# Editing a nanobody against CDP-4-dehydro-6-deoxyglucose reductase

The nanobody covered a surface of strands and loops on its target, CDP-4-dehydro-6-deoxyglucose reductase from Bacillales (possibly a single domain of it). Leucines and a tyrosine offered nonpolar packing there, bordered by amides and charged side chains. All structures and effects on binding described here were a computer model's plausible estimates, not measurements.

Target sequence: MYKVKVLNQNGIQQELVCKDNQTLLDAANIQGVTINYACKGGGCGLCKIKVNEGSYERGKSSKAVLPDSEREQDYTLACKTFPKSDMQVLV

Starting nanobody: QLQLVESGGGLVQAGGSMRLSCAASGTFDILVMGWHRQAPGKQRELVARIIDEIITYDDSVKGRFTISRDNTKNTVYLQMNSLKVEDTAVYYCAAIVRVRRGGRKDLEFYWGQGTQVTVSS

In silico complex, binder last:
Amino acid sequence: MYKVKVLNQNGIQQELVCKDNQTLLDAANIQGVTINYACKGGGCGLCKIKVNEGSYERGKSSKAVLPDSEREQDYTLACKTFPKSDMQVLV
Amino acid sequence: QLQLVESGGGLVQAGGSMRLSCAASGTFDILVMGWHRQAPGKQRELVARIIDEIITYDDSVKGRFTISRDNTKNTVYLQMNSLKVEDTAVYYCAAIVRVRRGGRKDLEFYWGQGTQVTVSS
């Protein structure tokens, strides 16, 4: 179990716990932490977040939705992201 | 402490245009700058934000509002065109900065004091 700190655009910080085989979006939904989404398949981009601190692994997602330049800047889709350490993310 | 100073608000006729400015004072690693608004009786809501080169707009302002950032002045702007009465609100500048506290990375969120925008019919 990893701790994930989530800072939203209104300045509200929440904390969730996430398994390394659980997506950040699924963990957030179970624990009442708000991350926007329209789908869970990685094609819509509404769950895009920026990782400020921590390690993670990505599942497959569209490069039109999450291009390489954004991946290099630690943008990722919460519905396709698995933690590999404690994390801090911006949603 | 980061200080955010908004300017440019006031009264404008429907269909008109207005430009808001927000300058961030101090030496900070600013990750996000953006604008929120709070209409009477409503919650404060995101209008537009910039993270790096990624710009996000609320659906109600797409095509009418444009956010831009001058990194040499740590200033964010909101160009508001085709203004409607429902755009009447207090507009707040917002920023998220990266900080280090005892060797740890963290994020801090700051609000400006707000500027009134009133759109008359």

Residues were numbered sequentially along each chain, not by an antibody scheme. Among the binder's variable loops, CDR2 met target Lys50 and Tyr75, while CDR3 lay across target Leu7, Asn10, Asn52, Gln88 and Leu90. Each variant carried edits to the binder and was compared with the parent sequence, the best design up to that point.

## 1. Lys105Asn + Phe109Asp

In CDR3, Lys105 rested against target Glu53, and Phe109 covered target Asn10 and Gly11. Predicted binding was much weaker after the edits. The variant could not be placed reliably on the target, perhaps because the shorter polar side chains offered too little packing surface.

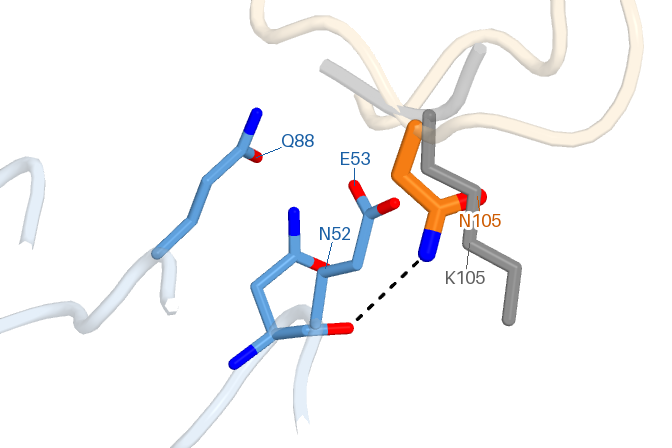
Lys105Asn near target Asn52, Glu53 and Gln88, with the old side chain gray, the new one orange and target residues blue. Each close-up shows one of several predicted models, with close polar atoms joined by dashes; the text goes by what most predictions agree on, which may be fewer bonds.

## 2. Arg98Tyr + Leu107Tyr

Also in CDR3, Arg98 hydrogen-bonded to target Asn52 near the like charge of target Lys50, while Leu107 nestled against target Leu7, Asn52 and Gln88. This variant came out far behind in the prediction. Its placement was uncertain, and the rings may have been too bulky.

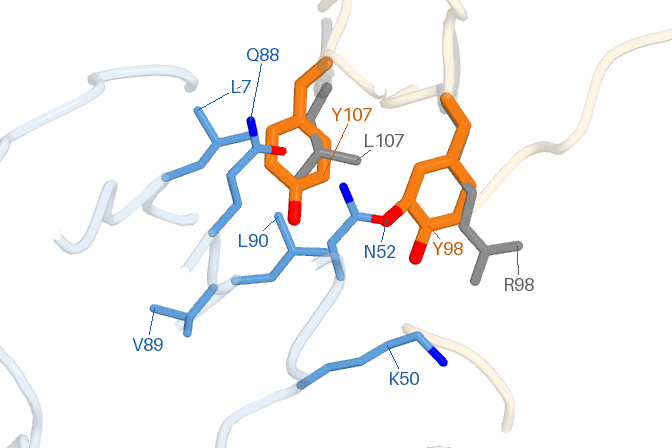
Arg98Tyr + Leu107Tyr near target Leu7, Lys50, Asn52 and Gln88.

## 3. Ile51Met + Leu107Asn

Ile51 in CDR2 touched target Tyr75, and Leu107 lay against target Leu7, Asn52 and Gln88. The pair was predicted to be deleterious. Met51 additionally reached target Lys50 and Leu90, and Asn107 hydrogen-bonded to target Asn52, but binder Asp106 lost its bond to target Gln88. Setting a polar amide against the target's leucines was probably costly.

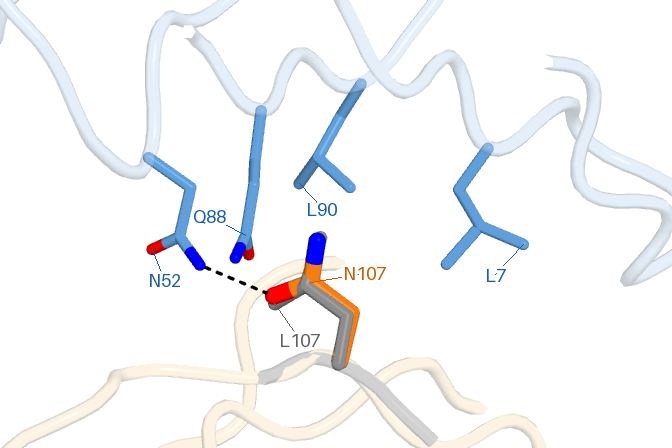
Leu107Asn beside target Leu7, Asn52, Gln88 and Leu90.

## 4. Ile51Met + Arg100Tyr

Ile51 again started against target Tyr75, whereas Arg100 in CDR3 had no lasting partner. Predicted binding was stronger, and this variant became the parent sequence. Met51 touched target Lys50 as well as Tyr75, while Tyr100 made no steady contact. Methionine's reach may have helped, although neither edit was tested alone.

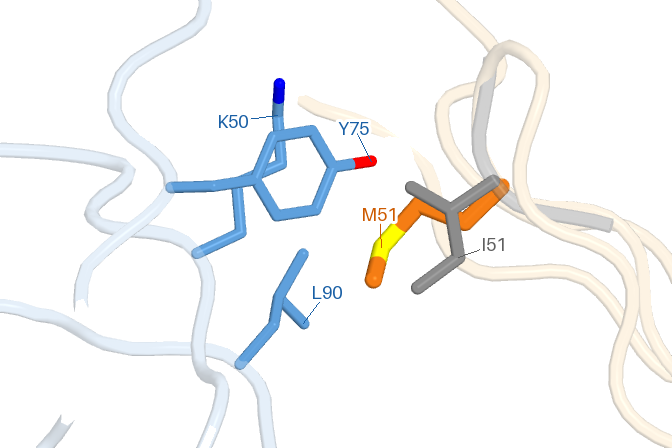
Ile51Met beside target Lys50, Tyr75 and Leu90.

## 5. Arg98Lys + Leu107His

Arg98 hydrogen-bonded to target Asn52, and Leu107 now touched target Leu7, Asn52 and Leu90. The edits were predicted to be strongly deleterious, and no dependable bound arrangement emerged. Lysine kept the charge without arginine's bonding geometry, and histidine may have been too polar for the leucine patch.

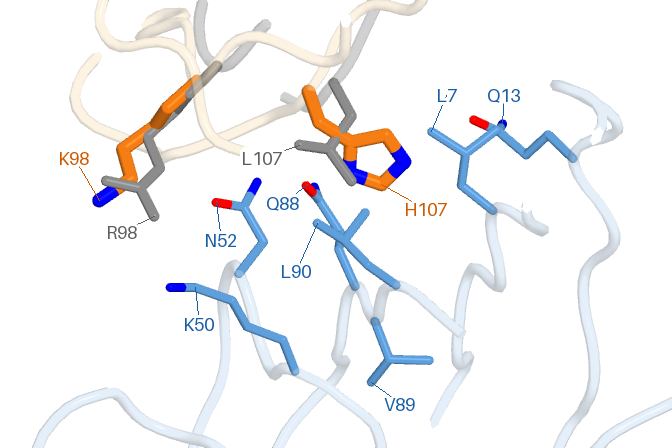
Arg98Lys + Leu107His near target Leu7, Lys50, Asn52 and Leu90.

## 6. Asp106Gly + Leu107Val

Asp106 in CDR3 only grazed target Asn52 and Gln88, while Leu107 met target Leu7, Asn52 and Leu90. The variant fell behind in the prediction. Both new residues kept the same partners, so those contacts did not explain the loss. Glycine may have loosened the loop, or valine filled the space less well.

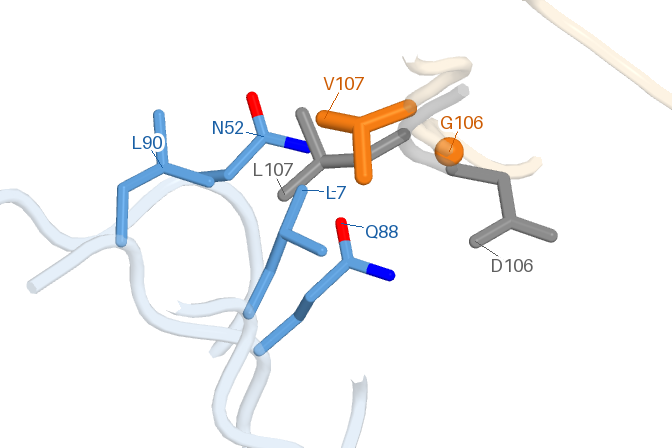
Asp106Gly + Leu107Val near target Leu7, Asn52, Gln88 and Leu90.

## 7. Arg98Asn + Phe109Gln

Arg98 bonded to target Asn52 close to target Lys50, and Phe109 lay over target Asn10 and Gly11. Weaker binding was predicted. Asn98 kept the hydrogen bond without the charge repulsion, but Gln109 touched only target Gly11, and the binder's framework His36 lost its bond to target Asn10. Poorer coverage of that loop may have outweighed any electrostatic relief.

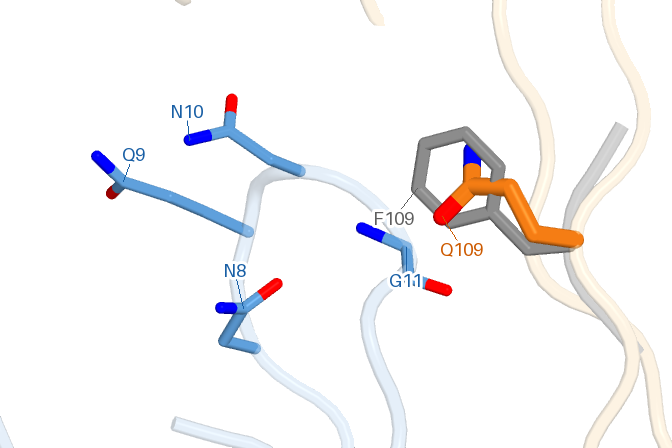
Phe109Gln beside target Gln9, Asn10 and Gly11.

## 8. Ile96Leu + Lys105Ser

Ile96 in CDR3 sat on target Leu7 and Leu90. Lys105 ran along target Asn52 and Glu53, its backbone bonded to target Gln88. The prediction put this variant far behind. Leu96 kept both partners, and Ser105 hydrogen-bonded to target Asn52 and Glu53. Those bonds may not have replaced lysine's length and charge, though leucine's different branching could also have mattered.

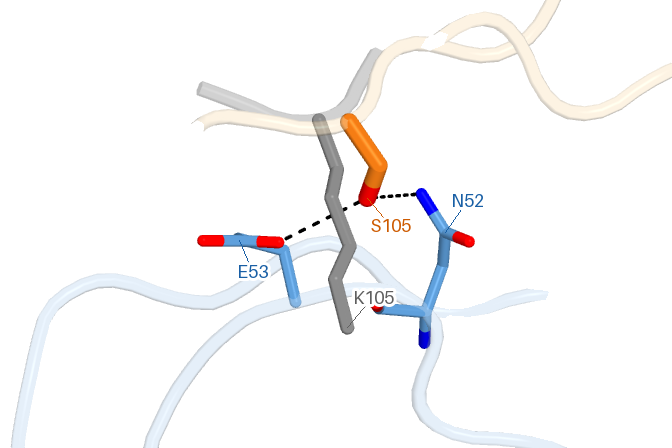
Lys105Ser beside target Asn52 and Glu53.

## 9. Arg49Lys + Asp106Arg

Arg49 in CDR2 hydrogen-bonded to the backbone of target Val91, and Asp106 brushed target Asn52 and Gln88. Predicted binding weakened sharply. Lys49 lost the bond, and Arg106 hardly reached target Gln88. Lysine was perhaps too short, and the charge reversal brought no compensating interaction.

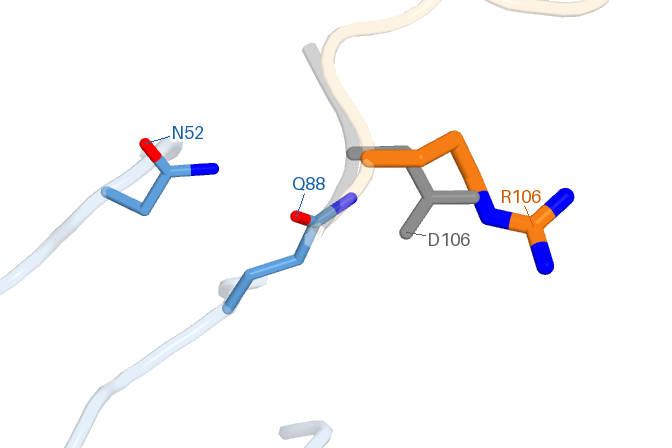
Asp106Arg near target Asn52 and Gln88.

## 10. Asp29Glu + Ile96Thr

Asp29 in CDR1 had no steady partner, while Ile96 touched target Leu7 and Leu90. The pair was predicted to be beneficial and was carried forward. Glu29 remained unengaged, Thr96 kept only target Leu90, and binder Leu31 gained contact with that same leucine. These small shifts did not clearly explain the gain.

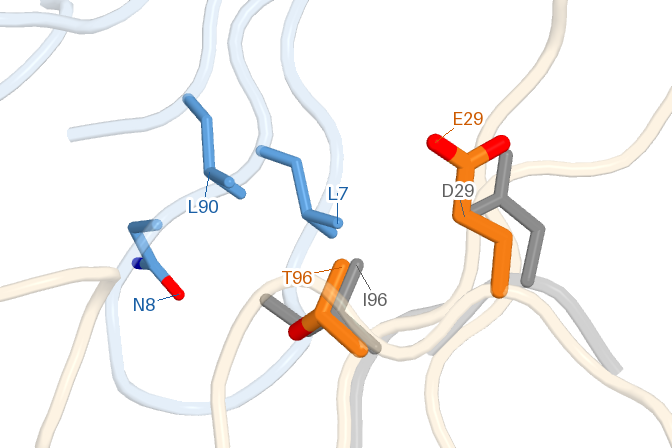
Asp29Glu + Ile96Thr shown with target Leu7, Asn8 and Leu90.

## 11. Met51Leu + Lys105Arg

Met51 contacted target Lys50, Tyr75 and Leu90, and Lys105 lay along target Asn52 and Glu53 with a backbone bond to target Gln88. This variant came out ahead in the prediction and became the parent sequence. Leu51 retained target Tyr75 and Leu90. Arg105 kept lysine's packing and bonded to the backbone of target Asn52, while binder Leu107 took over the backbone bond to target Gln88. Arginine's extra hydrogen-bond donors may have seated the loop better.

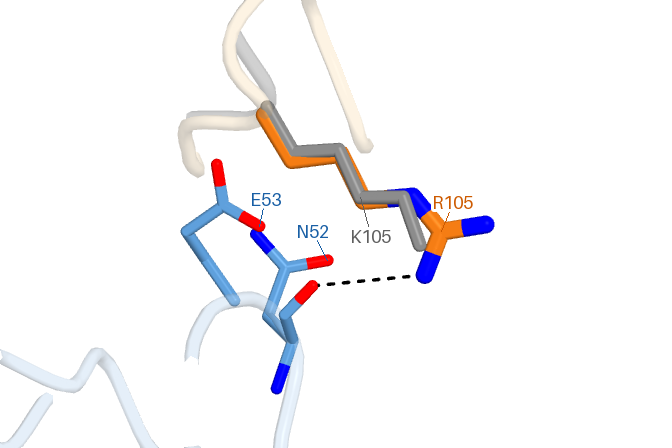
Lys105Arg beside target Asn52 and Glu53.

## 12. Leu51Ile + Arg105Lys

Leu51 touched target Tyr75 and Leu90, and Arg105 engaged target Asn52 and Glu53. Restoring the starting residues was predicted to be deleterious. Ile51 made only glancing contact, Lys105 lacked the bond to target Asn52, and binder Arg104 lost a salt bridge to target Glu53. Either reversal could have contributed.

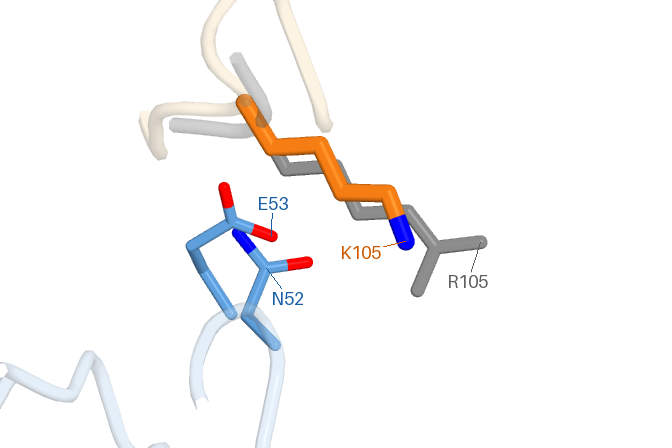
Arg105Lys beside target Asn52 and Glu53.

## 13. Asp52Leu + Arg105Asn

Binder Asp52 in CDR2 formed a salt bridge with target Lys50 and a hydrogen bond with target Tyr75, while Arg105 lay on target Asn52 and Glu53. Binding was predicted to be far weaker. Leu52 kept both neighbors but neither polar bond. Asn105 bonded to target Glu53 and Gln88, yet binder Arg104 and Asp106 lost their respective salt bridges to target Glu53 and Lys5. The lost charge pairing was a likely cause.

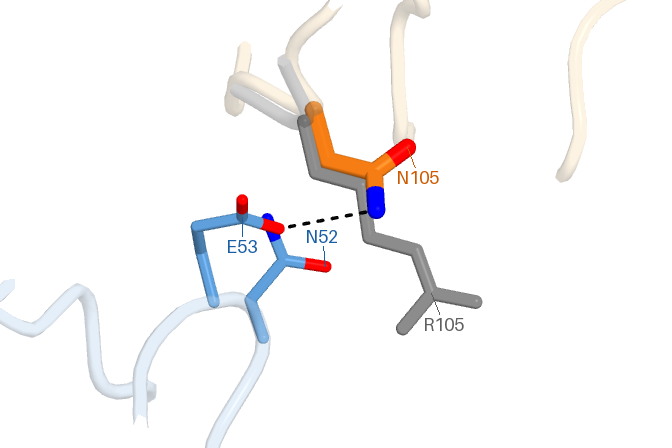
Arg105Asn beside target Asn52 and Glu53.

## 14. Arg104Pro + Phe109Leu

Arg104 in CDR3 paired with target Glu53, and Phe109 covered target Asn10 and Gly11. The variant trailed far behind in the prediction. Pro104 touched target Glu53 without a salt bridge, and Leu109 reached only target Gly11. Binder His36 again lost its bond to target Asn10, suggesting that the ring helped hold that region together.

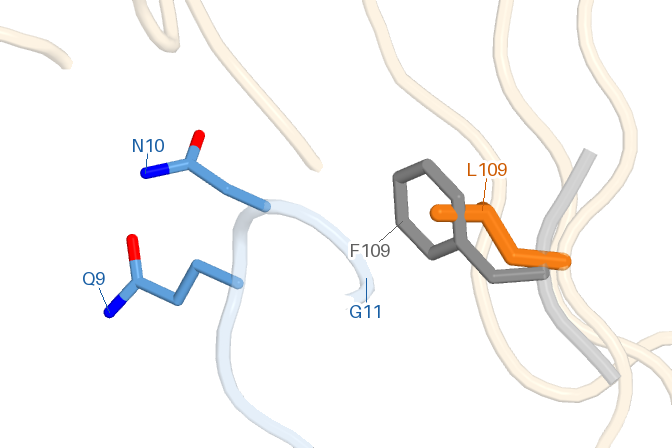
Phe109Leu beside target Gln9, Asn10 and Gly11.

## 15. Arg105Leu + Phe109His

Arg105 engaged target Asn52 and Glu53, while Phe109 rested on target Asn10 and Gly11. Together the edits were predicted to be strongly deleterious. His109 preserved the ring's contacts, but Leu105 made only a backbone bond to target Gln88, and binder Arg104 and Asp106 lost polar bonds. That disruption may explain the result, although histidine could have shared the cost.

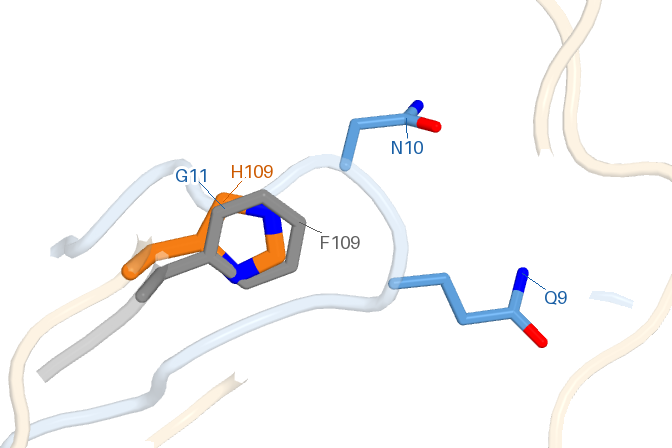
Phe109His beside target Gln9, Asn10 and Gly11.

## 16. Leu51Met + Glu53Thr

Leu51 lay on target Tyr75 and Leu90, while the binder's own Glu53, in CDR2, had no steady partner. The pair was predicted to be neutral, so the parent sequence stayed. Met51 added contact with target Lys50, and Thr53 remained unengaged. Leucine and methionine appeared similarly suited to this site.

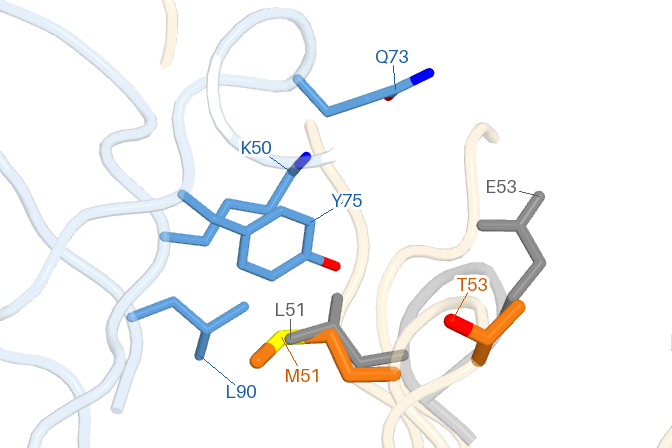
Leu51Met + Glu53Thr shown with target Lys50, Gln73, Tyr75 and Leu90.

## 17. Glu53His + Arg104Lys

Binder Glu53 made no lasting contact, and Arg104 formed a salt bridge with target Glu53. Predicted binding was essentially unchanged, and the edits were not kept. His53 hydrogen-bonded to target Glu70 and touched target Tyr75, while Lys104 met target Glu53 without the bridge. A gain and a loss may have canceled.

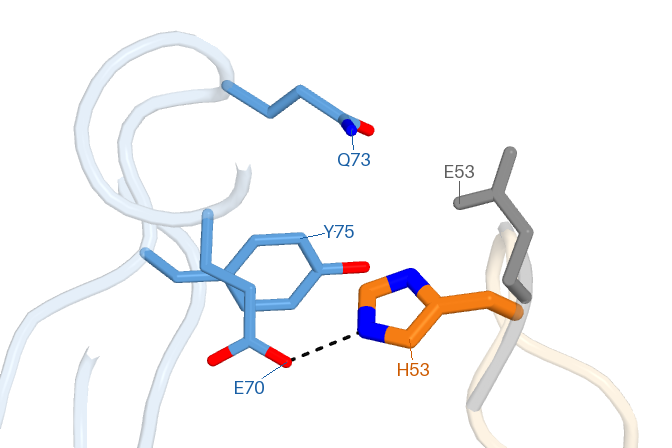
Binder Glu53His beside target Glu70, Gln73 and Tyr75.

## 18. Leu107His + Phe109Pro

Leu107 sat against target Leu7, Asn52 and Gln88, and Phe109 against target Asn10 and Gly11. This variant came out far behind in the prediction, with no trustworthy position on the target. Losing both hydrophobic anchors was the probable cause, and proline may also have distorted the backbone.

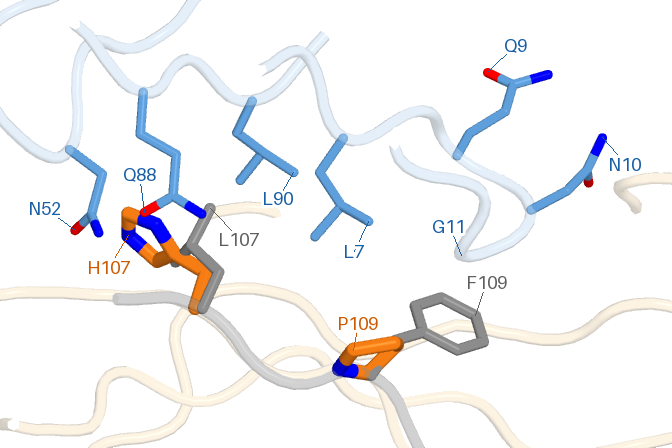
Leu107His + Phe109Pro laid onto the parent sequence's pose, near target Leu7, Asn10, Gly11 and Gln88.

## 19. Ile54Phe + Arg98Gln

Ile54 in CDR2 leaned on target Tyr75, and Arg98 bonded to target Asn52 near target Lys50. Predicted binding was weaker. Phe54 additionally reached target Glu70, and Gln98 kept the bond. However, binder Glu53 approached the like charge of target Glu70, and binder Asp106 lost its bonds to target Asn52 and Gln88. These indirect costs may have exceeded the local gains.

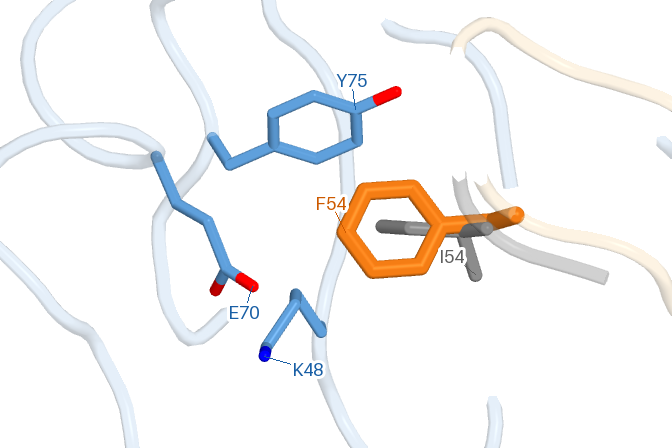
Ile54Phe near target Lys48, Glu70 and Tyr75.

## What the predictions favored

The best design was variant 11, which came out far ahead of the start in the prediction. Relative to the starting nanobody, it carried Asp29Glu + Ile51Leu + Ile96Thr + Arg100Tyr + Lys105Arg.

Final nanobody: QLQLVESGGGLVQAGGSMRLSCAASGTFEILVMGWHRQAPGKQRELVARILDEIITYDDSVKGRFTISRDNTKNTVYLQMNSLKVEDTAVYYCAATVRVYRGGRRDLEFYWGQGTQVTVSS

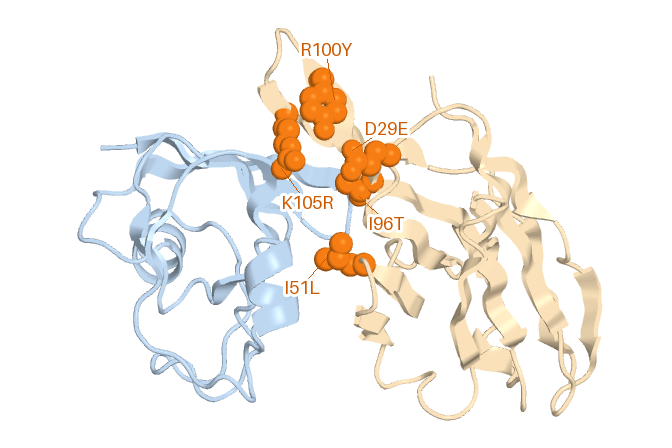
The final complex, with the target pale blue, the binder pale orange and side chains that differ from the start as orange spheres.

Because edits came in pairs, preferences at single positions remained inferences. In CDR3, the predictions favored hydrophobic anchors: leucine at 107 against target Leu7, and phenylalanine at 109 over target Asn10 and Gly11. Beside these they favored long, positive side chains at 104 and 105 facing target Asn52 and Glu53, and aspartate at 106 pairing with target Lys5. In CDR2, they favored leucine or methionine at 51 against target Tyr75 and Leu90, aspartate at 52 for target Lys50, and arginine at 49 to reach the backbone of target Val91.

The changes to avoid, by these predictions, were polar, smaller or bulkier residues at binder position 107, replacement of Phe109, uncharged residues at 105, and loss of the charge pairs. Binder Arg98 also seemed worth keeping despite nearby target Lys50, since every variant that replaced it was predicted to bind more weakly.